# Substitutions in a minibinder against a bacterial aldolase

The target is 2-dehydro-3-deoxy-phosphogluconate aldolase from a Verrucomicrobiota bacterium.

Target sequence: MAVAPLNTIAQHRLVPVIELDSAADACSLAEALLQGGLPLMELTFRTGAAAESIAAVRKRFPEMLVGAGTIVLPDQLRQALDAGAQFLVSPGFDPPLAQAVLKTEILYLPGVATASELQSALALGINTCKFFPAEQIGGARFLRVLADTFRAFSPRFVPTGGINLNNVETWLAEPSVIAAGGSWLAAKAWIRDRDWFAIKESVASSVRVCRTIRKA

Starting binder: MSSEEHRRRNIEEIDRLVEEAAEKAGARAEFERLHSLVLEVVEDLGEELSAIYFHMMKHLLEDAIEGRYSEEHSREFLEHLLRQLERLRR

Every structure and every effect on binding here is computed rather than measured.

## Trial 1

After E76F, is the binder predicted to hold the target more or less avidly? Far less avidly, it seems, so the starting design remains the baseline. Binder Glu76 lies against target Phe197. A second aromatic ring might seem a natural partner, yet the variant has no reliable bound structure, and the contacts do not explain why.

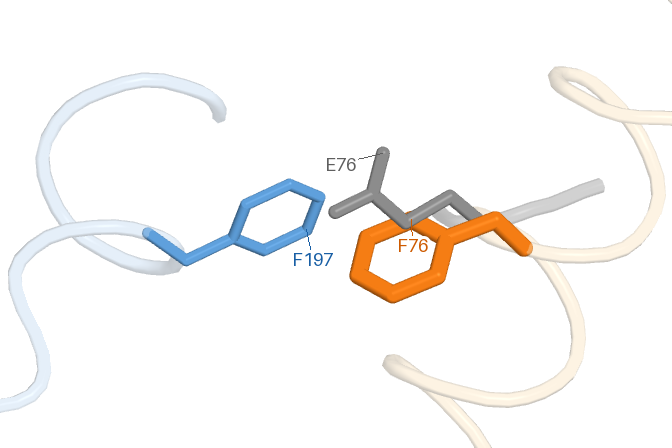
E76F laid onto the baseline pose near target Phe197, with the old side chain gray, the new one orange and the target blue. Each close-up shows one of several predicted models, with close polar atoms joined by dashes; the text goes by what most predictions agree on, which may be fewer bonds.

## Trial 2

Is predicted binding increased, decreased or unchanged by E47D+E62M? Greatly decreased. Binder Glu47 touches target Asn164, and binder Glu62 forms a salt bridge with target Arg208. Aspartate has less reach and methionine has no charge, so either could explain why the variant finds no convincing placement.

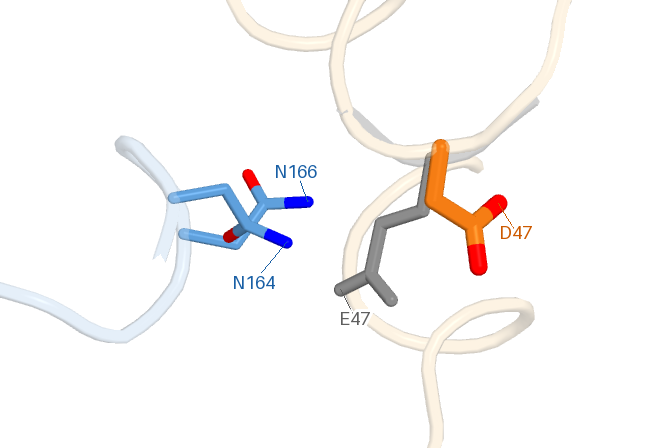
E47D with target Asn164 and Asn166.

## Trial 3

Is modelled binding enhanced by H55Y+H59D? Yes, greatly, and this becomes the baseline. Binder Tyr55 keeps histidine's contact with target Leu165 and also reaches Val209. Binder Asp59 preserves the hydrogen bond to target Ser205 and adds a salt bridge to Arg208, while binder Glu62 loses its own and Ala51 loosens its contacts. A larger ring on a hydrophobic patch and an acid beside arginine are both plausible gains, but we cannot separate them.

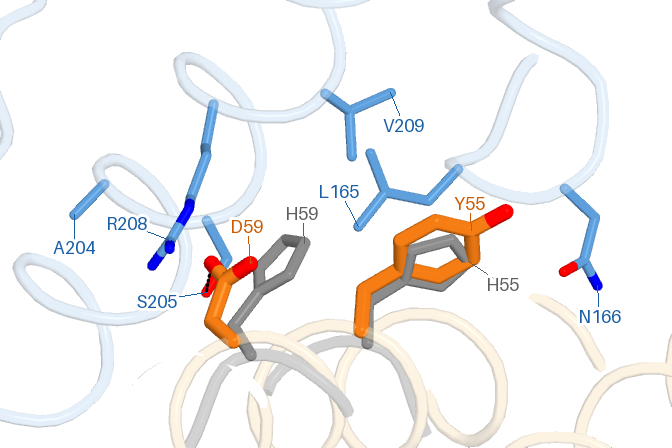
H55Y+H59D with target residues including Leu165, Ser205, Arg208 and Val209.

## Trial 4

True or false: A51E strengthens predicted binding? False; it gets much weaker, with no dependable pose. Binder Ala51 only grazes target Leu165 and Asn166. Light contact need not mean spare room, and a long, charged side chain probably fits poorly here.

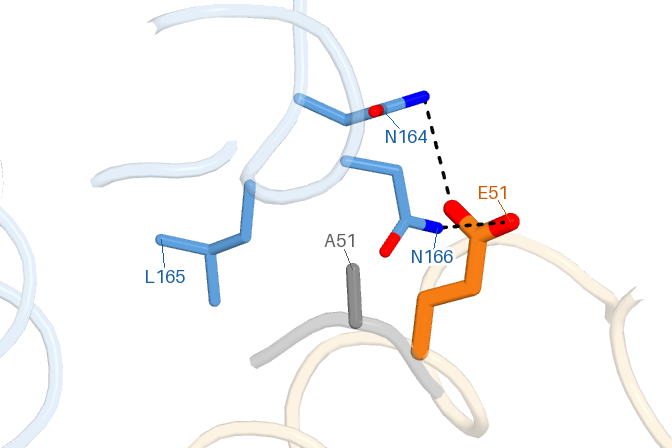
A51E with target Asn164, Leu165 and Asn166.

## Trial 5

Might the E48F variant be expected to bind more poorly? Yes, far more poorly. Binder Glu48 rests against target Trp184 and hydrogen-bonds to its backbone and to target Ser183. Phenylalanine can make neither bond, which likely explains why no clear binding arrangement emerges.

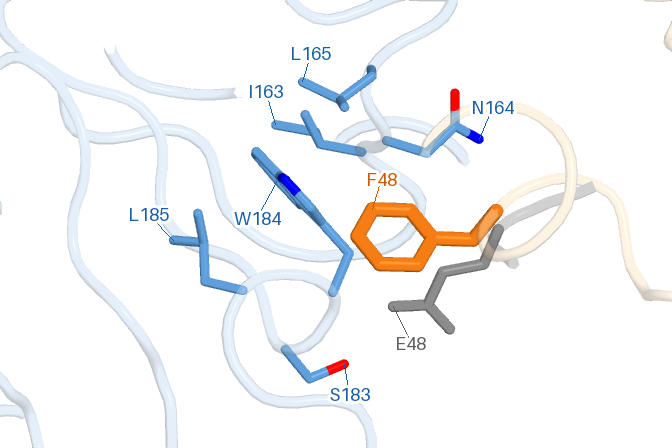
E48F laid onto the baseline pose, with target residues including Asn164, Ser183 and Trp184.

## Trial 6

After A51L+R68M+F77D, should we expect tighter or looser binding? Much looser, with the pose uncertain. Replacing binder Arg68 removes a positive charge near target Arg208, which ought to help. But binder Ala51 grows, and binder Phe77, which lay against target Phe197 and Glu201, becomes an acid near another acid. Either cost could outweigh the relief.

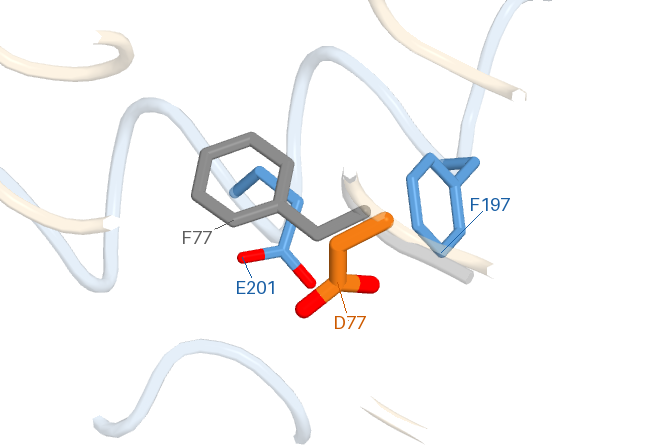
F77D laid onto the baseline pose near target Phe197 and Glu201.

## Trial 7

How would you classify computed binding with H6D+H80N: increased, decreased or unchanged? Decreased. Binder position 6 still touches target Asn166. Binder Asn80 stays against target Phe197 but lacks histidine's hydrogen bond to Asp195. Elsewhere, binder Met56 leaves target Trp190 and binder Phe77 leaves target Phe197. Gains such as a salt bridge from binder Arg87 to target Asp195 apparently do not compensate.

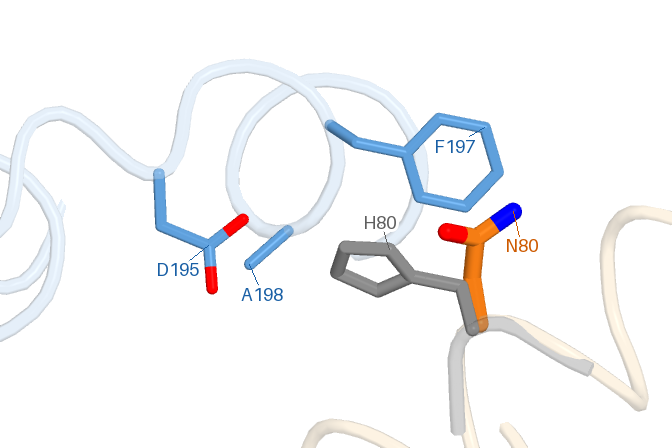
H80N with target Asp195, Phe197 and Ala198.

## Trial 8

Does A51N+D63E enhance predicted binding? No, it is sharply diminished, and the binder cannot be placed reliably. Asparagine may crowd target Leu165 and Asn166, which alanine only brushed. Glutamate keeps the charge of binder Asp63, but its extra length could upset the salt bridge to target Arg208.

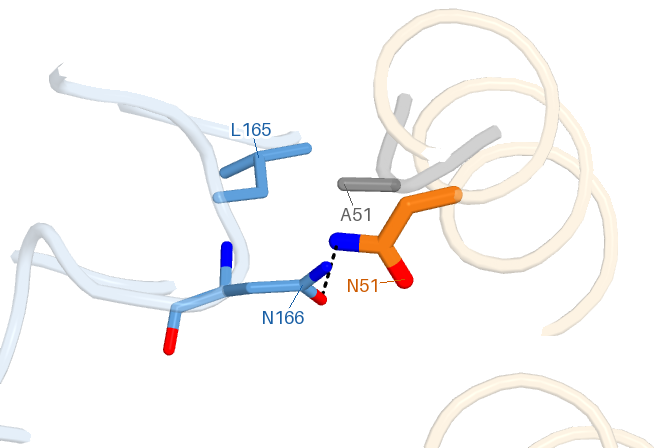
A51N with target Leu165 and Asn166.

## Trial 9

True or false: E47D+F77N improves modelled binding? False; it is far weaker, with no trustworthy pose. In this baseline, binder Glu47 touches target Asn164 and hydrogen-bonds to Asn166, which a shorter acid may not reach. Binder Asn77, meanwhile, has no ring to offer target Phe197.

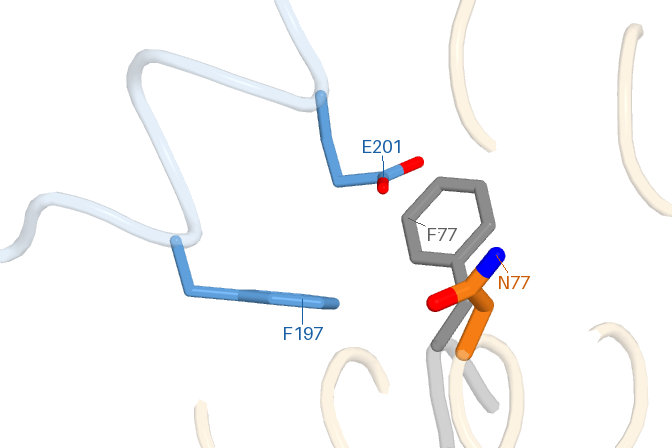
F77N with target Phe197 and Glu201.

## Trial 10

Would you expect E47Y+F77W to bind more poorly? Yes, much poorer binding is predicted, again without a settled pose. Tyrosine may disturb the polar fit at target Asn164 and Asn166. Tryptophan keeps binder position 77 aromatic but may be too bulky beside target Phe197 and Glu201.

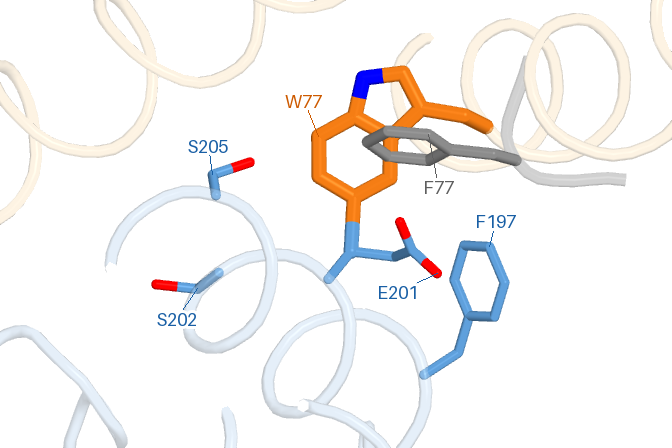
F77W with target Phe197, Glu201, Ser202 and Ser205.

## Trial 11

After L49Y+M56H, does the modelled binder hold on more or less avidly? Less avidly, it seems. Binder Tyr49 meets target Ala187, which leucine scarcely reached. Binder His56 gains a hydrogen bond to target Glu201 but gives up methionine's contacts with target Trp190 and Ser202. One polar bond may be poor payment for flexible, nonpolar packing against tryptophan.

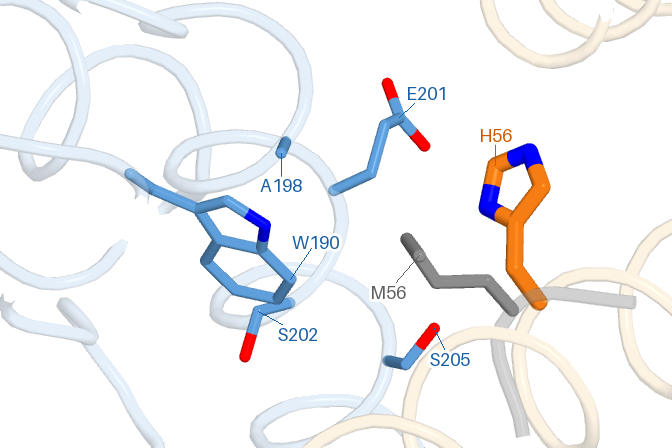
M56H with target residues including Trp190, Glu201 and Ser202.

## Trial 12

Does I52S leave predicted binding increased, decreased or unchanged? Increased, and the substitution joins the baseline. Binder Ile52 touched target Trp184, Trp190 and Ser202; serine keeps only Trp190, while binder Leu49 now settles against that same ring. Perhaps the smaller side chain lets the helix seat more comfortably.

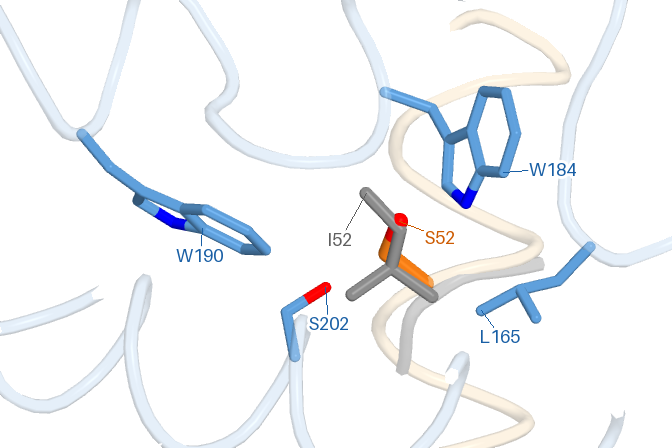
I52S with target Leu165, Trp184, Trp190 and Ser202.

## Trial 13

Is computed binding enhanced by D59H+D63N+H73L? No, it is greatly diminished, and the bound arrangement is unclear. The binder loses both acids that pair with target Arg208, along with the histidine that hydrogen-bonds to target Glu201. The missing salt bridges are a reasonable suspect, though this trial cannot assign blame.

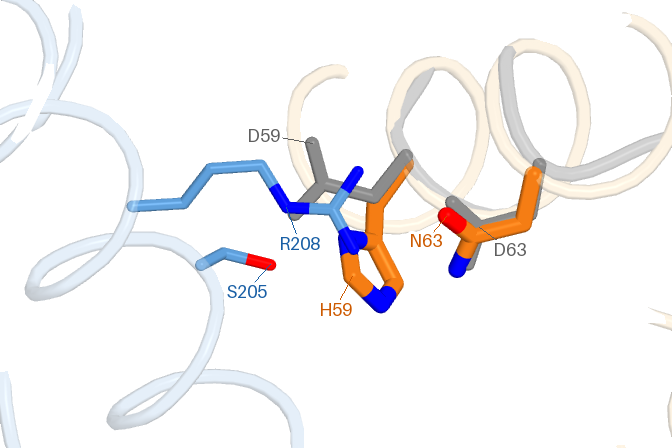
D59H+D63N laid onto the baseline pose near target Ser205 and Arg208.

## Trial 14

True or false: A29G+H73L+L82K strengthens predicted binding? True, by a large margin, and all three enter the baseline. Binder Leu73 trades the hydrogen bond to target Glu201 for hydrophobic contact with Phe197. Binder Ser52 gains a hydrogen bond to target Ser202 and binder Met56 reaches target Ala198, while binder His80 now merely touches target Asp195.

Binder positions 29 and 82 make no lasting target contact before or after, but may act indirectly, so leucine cannot take sole credit. Its presence here does suggest that the lost acids caused the previous setback.

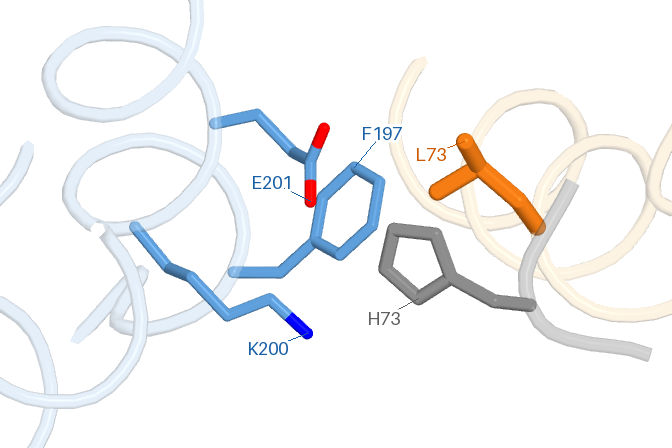
H73L with target Phe197, Lys200 and Glu201.

## Trial 15

Might A51V+F77P be expected to weaken binding? Yes, severely. Binder Val51 presses against target Leu165 and Asn166, but binder Glu47 loses target Asn164 and Asn166, and binder Ser52 loses its hydrogen bond. Binder Pro77 still touches target Phe197, though proline may distort its helix.

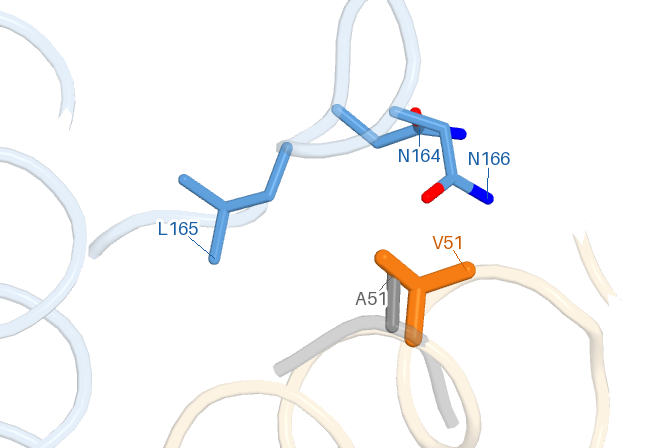
A51V with target Asn164, Leu165 and Asn166.

## Trial 16

After A51I+D59E, is the predicted grip firmer or weaker? Far weaker, it seems. Binder Ile51 makes fuller contact with the target's Asn164 to Asn166 loop, yet binder Asn10 and Glu47 lose their hydrogen bonds there, again suggesting crowding. Binder Glu59 still bonds to target Ser205 but loses the salt bridge to Arg208, despite its unchanged charge.

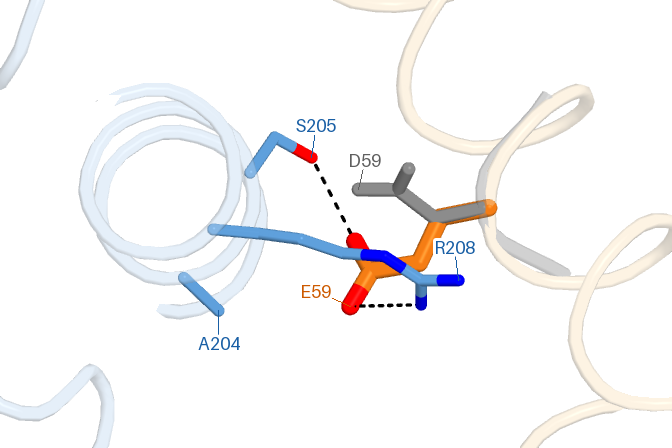
D59E with target Ala204, Ser205 and Arg208.

## Trial 17

With L49F+L73F, is modelled binding increased, decreased or unchanged? Greatly decreased. Binder Phe49 contacts target Ala187 and Ala189 instead of Trp190, which also loses its hydrogen bond to binder Tyr53 and its contact with binder Met56. Binder Phe73 keeps target Phe197 and adds Glu201. The disruption around target Trp190 looks the likelier cause, although neither substitution is tested alone.

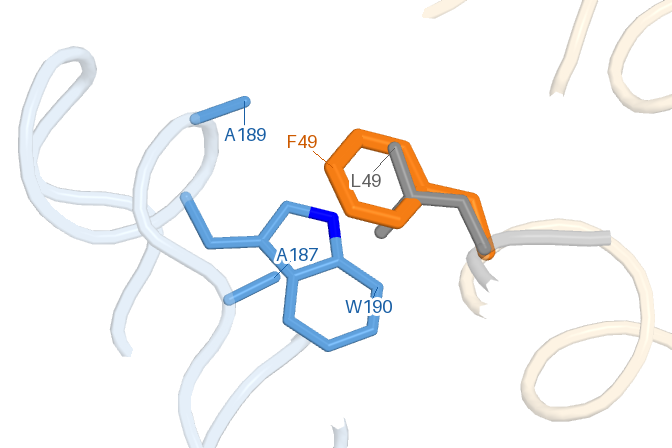
L49F with target Ala187, Ala189 and Trp190.

## What this target wants

The best design comes from trial 14. It carries A29G+I52S+H55Y+H59D+H73L+L82K and is predicted to bind far better than the start.

Final binder: MSSEEHRRRNIEEIDRLVEEAAEKAGARGEFERLHSLVLEVVEDLGEELSASYFYMMKDLLEDAIEGRYSEELSREFLEHLKRQLERLRR

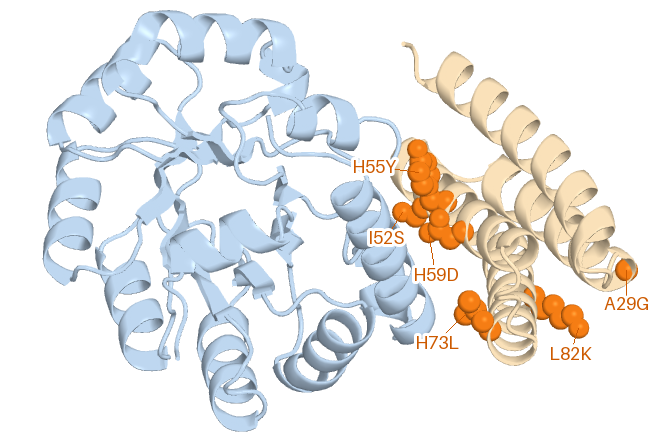
The final complex, with the target pale blue, the binder pale orange and side chains that differ from the start as orange spheres.

The predictions favor well-placed acids on the binder: Glu47 at target Asn164 and Asn166, Glu48 at target Ser183 and Trp184, and the short Asp59 and Asp63 at target Arg208. Binder Arg87 supplies the opposite charge for target Asp193 and Asp195.

They also favor covering the target's hydrophobic side chains. Binder Tyr55 spans target Leu165 and Val209. Binder Leu49, Tyr53 and Met56 surround target Trp190, helped by a small, polar Ser52, the only improvement isolated by a single substitution. Binder Leu73 and Phe77, flanked by Glu76 and His80, cover target Phe197.

They disfavor phenylalanine at binder positions 48 and 76. Every variant that enlarges binder Ala51, replaces Glu47 or Phe77, or alters Asp59 or Asp63 also fares much worse, though most of that evidence comes from combined substitutions. Above all, the predictions argue against adding bulk or contacts at the expense of the polar anchors and the packing around target Trp190.